# Fitting a nanobody to dienelactone hydrolase

A surface that mixes aromatic rings, hydroxyl groups and carboxylates poses a chemical problem: covering its nonpolar parts also strips water from the polar groups beside them. A nanobody (VHH) faced this problem on dienelactone hydrolase from Anaerolineales. All structures and outcomes here were predicted by computer, and none was tested experimentally.

Target sequence: MRRSNSENTVKEKRMKIQTDAYEAAAYLALPNSQPAPGVLVLHPWWGLNEDIKGVCDRLAEAGFVALAPDLYDGRITTTIEEAEKYSELMDEDAAAALTKAAADALLAHEGCRGNQIGVIGFSLGASFAVGIAHDQPDAVSAVVLFYGLGWAEQTKTQASYLGHFAENDPYEDDEYREHFEQKLKENGRPATFHIYPGAGHWFFEPSRPDAYDPAAAERAWERTLVFLKQTLG

Starting nanobody: DVQLVESGGGLVQAGGSLRLSCAASGFTISTATMYWGRQAPGKGREWVSGIDYRYGLTYYADSVKGRFTISRDNAKNTLYLQMNNLKPEDTALYYCARLKLGRFLLAYWGQGTQVTVSS

Residues were numbered sequentially along each chain, without an antibody numbering scheme. Each trial made one mutation in the baseline, the best design up to that point.

## CDR3 and CDR2 around target Tyr176, Ser123 and Trp151

Trial 1 changed binder phenylalanine 104 to tyrosine in CDR3, and the variant was expected to be a weaker binder. Phe104 had rested against target Glu172, Asp173 and Tyr176. The tyrosine could not be placed reliably, so no new contacts explained the loss. The baseline stood.

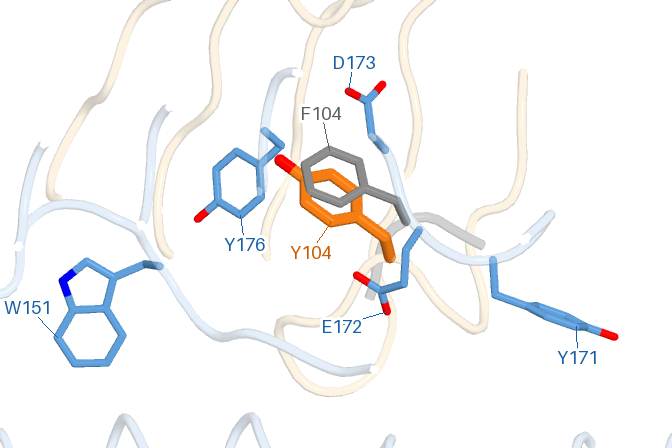
Phenylalanine 104 to tyrosine, with the old side chain gray, the new one orange, and target residues including Glu172, Asp173 and Tyr176 blue. Throughout, dashed lines are the polar contacts of just the one model drawn; only those that persist from model to model count as bonds in the text.

In trial 2, changing glycine 50 to tyrosine in CDR2 gave what was expected to be an equally strong binder. Glycine had only grazed target Trp151, whereas tyrosine lay against it and both touched and hydrogen-bonded to target Tyr176. Other contacts came and went, so the fuller interface brought no net predicted benefit, and Gly50 stayed.

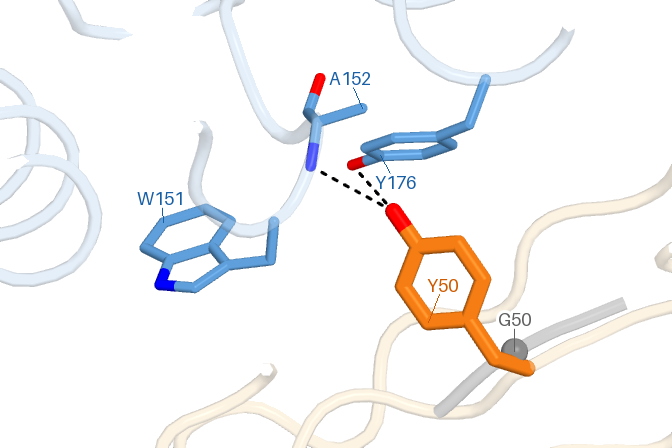
Glycine 50 to tyrosine, beside target Trp151, Ala152 and Tyr176.

Trial 3 mutated arginine 103 to asparagine in CDR3. This design was expected to be a much stronger binder and became the baseline. Arginine had hydrogen-bonded to target Ser123, while asparagine bonded to that residue's backbone and to target Ser127. Elsewhere, binder Arg45 and Lys100 gained hydrogen bonds to the target backbone. A short, neutral amide probably suited these serines better than a long, charged side chain.

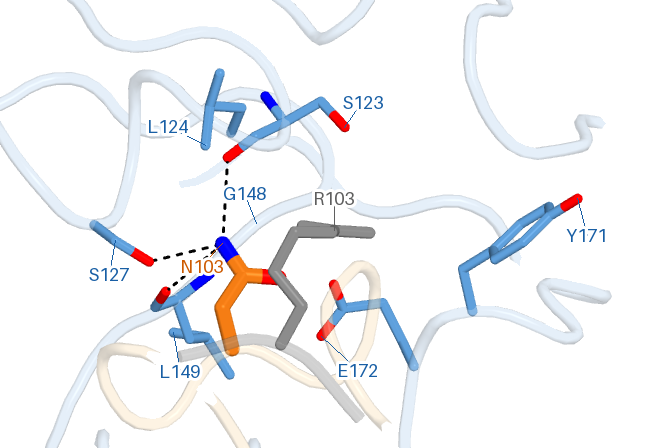
Arginine 103 to asparagine, near target Ser123, Leu124 and Ser127.

Trial 4, aspartate 52 to histidine in CDR2, was expected to give a much weaker binder, so Asp52 remained. The histidine ring leaned on target Trp151, which aspartate had scarcely reached. However, hydrogen bonds disappeared elsewhere, including those from binder Tyr55 to target His134 and from binder Asn103 to target Ser127. Making room for the ring may have disturbed the wider fit.

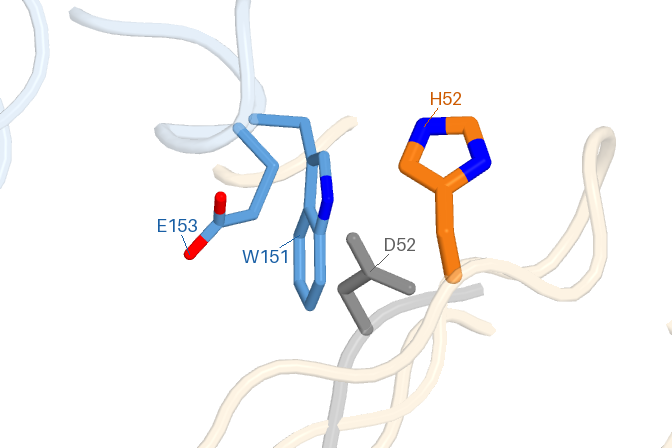
Aspartate 52 to histidine, with target Trp151 and Glu153.

## CDR3 between target Phe128 and Tyr171

Trial 5 changed binder leucine 101 to asparagine, and the product was expected to be a weaker binder. Leucine had contacted target Glu92, Ser127 and Phe128. Asparagine still touched Glu92 and Phe128, and its backbone hydrogen-bonded to Glu92, but an amide was probably a poorer neighbor for the Phe128 ring than a hydrocarbon. The mutation was dropped.

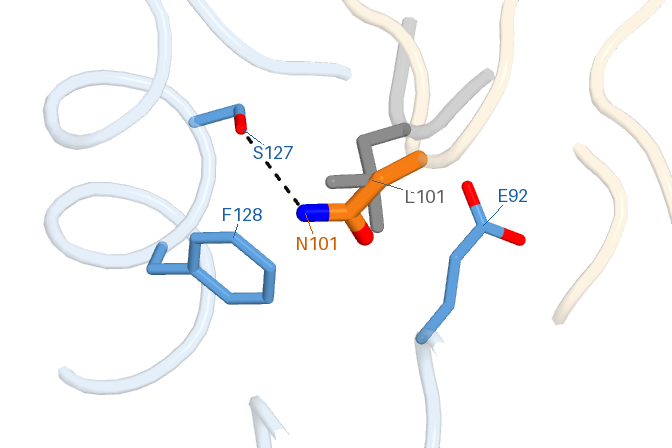
Leucine 101 to asparagine, beside target Glu92, Ser127 and Phe128.

With leucine 101 to phenylalanine in trial 6, the nanobody was expected to be a stronger binder, and it became the baseline. The ring kept the contacts with target Glu92 and Phe128 and traded target Ser127 for Met90 and Leu124. Its backbone also bonded to Glu92, but so had asparagine's. The added nonpolar contact was therefore the likelier source of the gain.

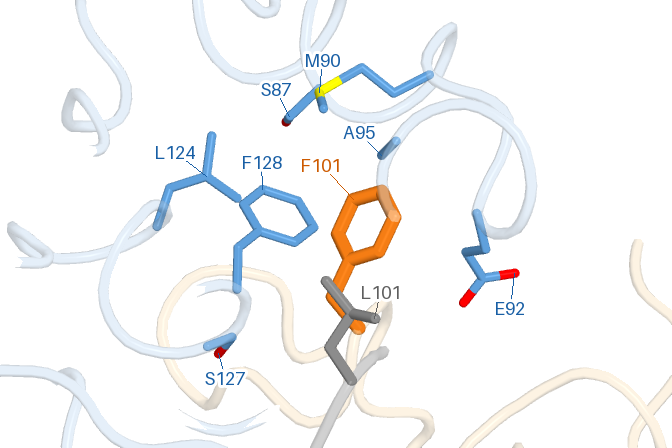
Leucine 101 to phenylalanine, among target Met90, Glu92, Leu124 and Phe128.

Trial 7 returned binder asparagine 103 to arginine. A much weaker binder was expected, and Asn103 was retained. Arginine kept the bond to the target Ser123 backbone and added a salt bridge to target Glu172, but lost the hydrogen bond to target Ser127. Binder Tyr35 and Arg45 also lost their links to target Asp173. Together with trial 3, this suggested that a compact hydrogen-bonding group mattered more here than charge pairing.

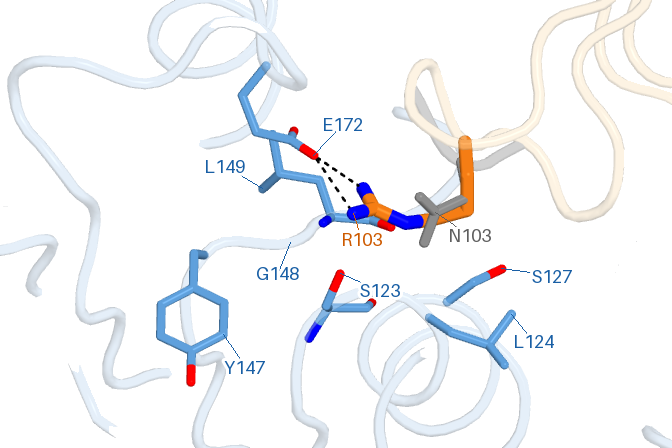
Asparagine 103 to arginine, with target Ser123, Ser127, Gly148 and Glu172.

In trial 8, binder leucine 105 to tyrosine was expected to produce a far weaker binder and was set aside. Leucine had nestled among target Trp45, Tyr171 and Trp202. Tyrosine lost Trp202 while reaching target Ser123, Leu124 and His201, with hydrogen bonds to Ser123 and the Leu124 backbone. Those bonds apparently did not make up for a poorer match of shape.

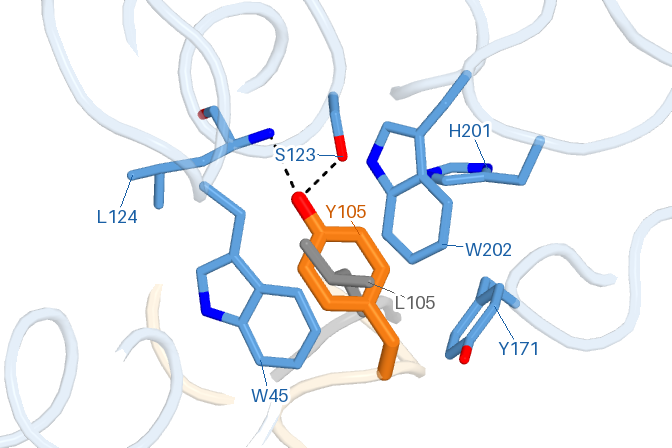
Leucine 105 to tyrosine, among target Trp45, Ser123, Tyr171, His201 and Trp202.

Trial 9 mutated binder phenylalanine 104 to valine, which was expected to make a weaker binder. In this baseline, phenylalanine touched target Trp151, Asp173 and Tyr176, whereas valine met only target Tyr171. A small, branched side chain probably could not span the same surface. Since tyrosine had also fallen short, the position seemed to prefer a ring without a hydroxyl, and Phe104 stayed.

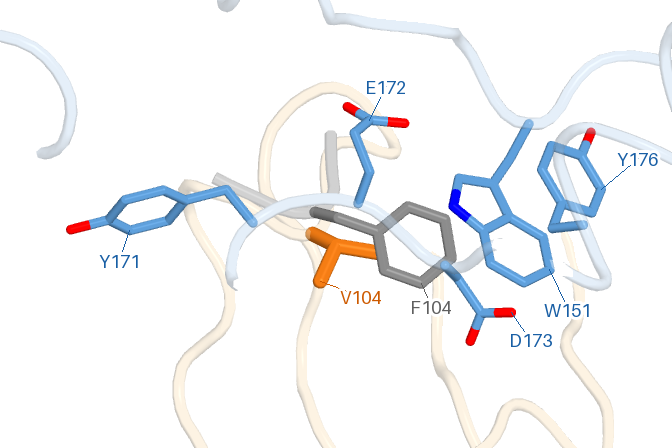
Phenylalanine 104 to valine, near target Trp151, Tyr171, Asp173 and Tyr176.

Binder leucine 105 to tryptophan followed in trial 10, and the expectation was a much weaker binder. Like tyrosine, the indole kept target Trp45 and Tyr171, reached target Leu124 and hydrogen-bonded to target Ser123, yet gave up target Trp202. Both large rings seemed unable to sit where leucine had sat. The baseline was unchanged.

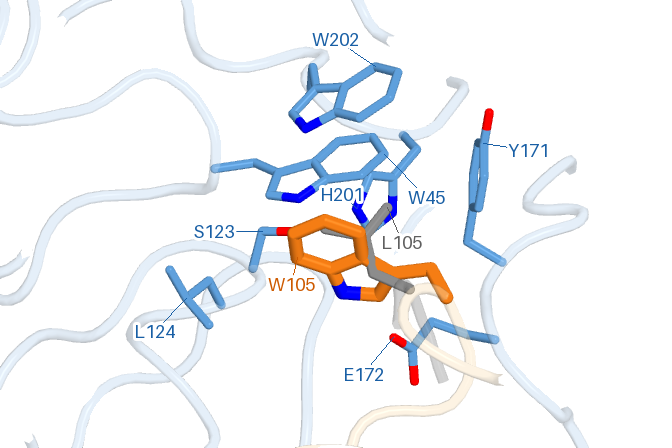
Leucine 105 to tryptophan, with target Trp45, Ser123, Leu124, Tyr171 and Trp202.

## CDR1 and CDR2 around target Trp151 and Asp93

Trial 11 changed threonine 33 to phenylalanine in CDR1. The resulting design was expected to be a stronger binder and took over as the baseline. Both side chains contacted target Trp151, but a phenyl ring plausibly covered the indole better. Binder Tyr53 and Arg54 also gained a hydrogen bond and a salt bridge, respectively, to target Asp93. Binder Tyr35 and Arg45 lost their bonds to target Asp173, so similar losses in earlier trials probably did not explain those setbacks alone.

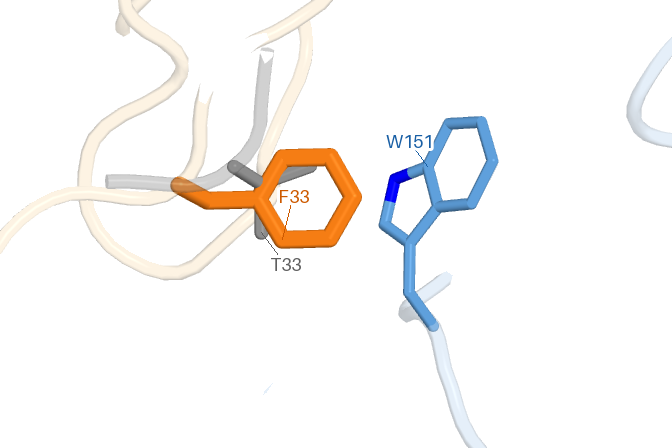
Threonine 33 to phenylalanine, beside target Trp151.

After tyrosine 59 to arginine in CDR2, the design in trial 12 was expected to be a far weaker binder. Tyrosine had lain against target Trp151 and Ala152. Arginine hydrogen-bonded to the backbone of both but rested only on Trp151, and binder Tyr53 lost its contacts with target Glu92 and Asp93. A flexible cation seemed a poor substitute for the flat ring, and Tyr59 was kept.

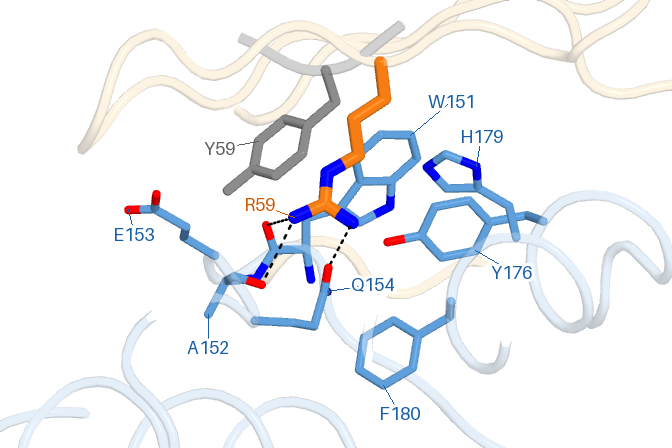
Tyrosine 59 to arginine, near target Trp151, Ala152 and Glu153.

Trial 13, arginine 54 to lysine in CDR2, was expected to yield neither a stronger nor a weaker binder. The salt bridge moved from target Asp93 to target Asp135. With both carboxylates nearby, either cation could apparently find a partner. The baseline kept Arg54.

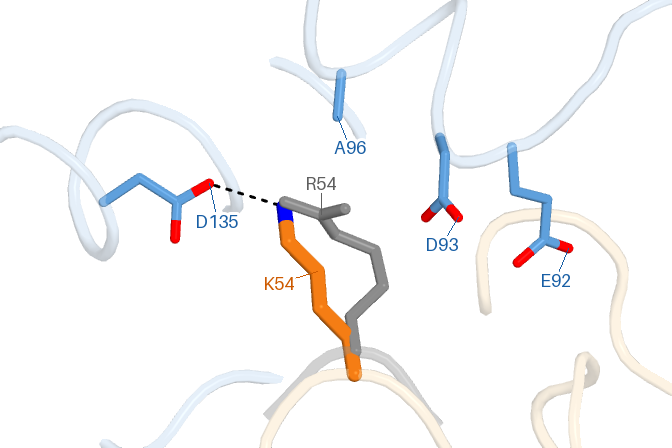
Arginine 54 to lysine, with target Glu92, Asp93 and Asp135.

## CDR3 against target Trp45 and Trp202

Trial 14 mutated binder leucine 105 to glycine, and this variant was expected to be a much weaker binder. Leucine's packing against target Trp45, Tyr171 and Trp202 gave way to a backbone-to-backbone hydrogen bond with Tyr171. The nanobody shifted, and its Tyr35 and Trp47 came away from target Trp151. Leucine, which was retained, seemed to act as an anchor of a particular size: glycine left the space unfilled, and the large rings fitted it poorly.

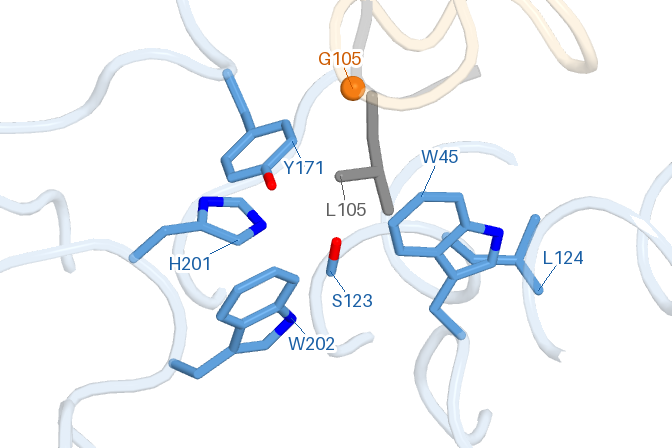
Leucine 105 to glycine, among target Trp45, Tyr171 and Trp202.

## The whole interface

The best design came from trial 11 and carried arginine 103 to asparagine, leucine 101 to phenylalanine and threonine 33 to phenylalanine. It was expected to be a much stronger binder than the starting nanobody, and its interface was predicted with confidence.

Final nanobody: DVQLVESGGGLVQAGGSLRLSCAASGFTISTAFMYWGRQAPGKGREWVSGIDYRYGLTYYADSVKGRFTISRDNAKNTLYLQMNNLKPEDTALYYCARLKFGNFLLAYWGQGTQVTVSS

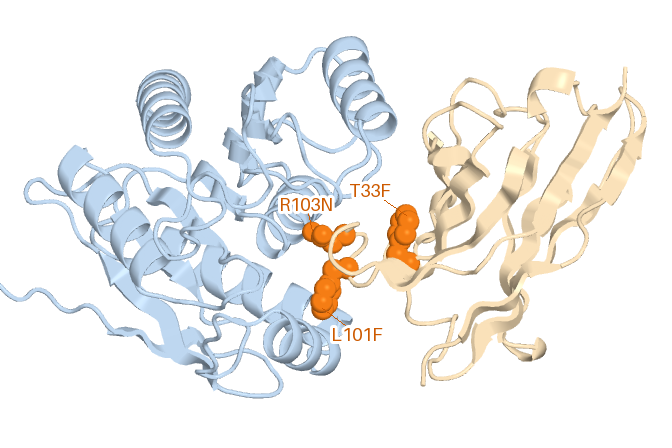
The final complex, with the target pale blue, the binder pale orange, and side chains that differ from the start as orange spheres.

The predictions favored a CDR3 matched closely in size and polarity. Binder position 101 did best with a nonpolar ring against target Met90, Leu124 and Phe128, and position 103 with a short amide bonding to target Ser123 and Ser127. Position 104 preferred a plain phenyl ring, and position 105 a medium aliphatic side chain among target Trp45, Tyr171 and Trp202.

Outside CDR3, they favored aromatic rings at binder positions 33 and 59 against target Trp151, which binder Tyr35, Trp47 and Leu99 also contacted, and they accepted either arginine or lysine at position 54. They disfavored arginine at binder positions 59 and 103, histidine at 52, asparagine at 101, tyrosine or valine at 104, and large rings or glycine at 105. On this target, an extra hydrogen bond or salt bridge was not predicted to help when it came at the expense of a side chain that already fitted.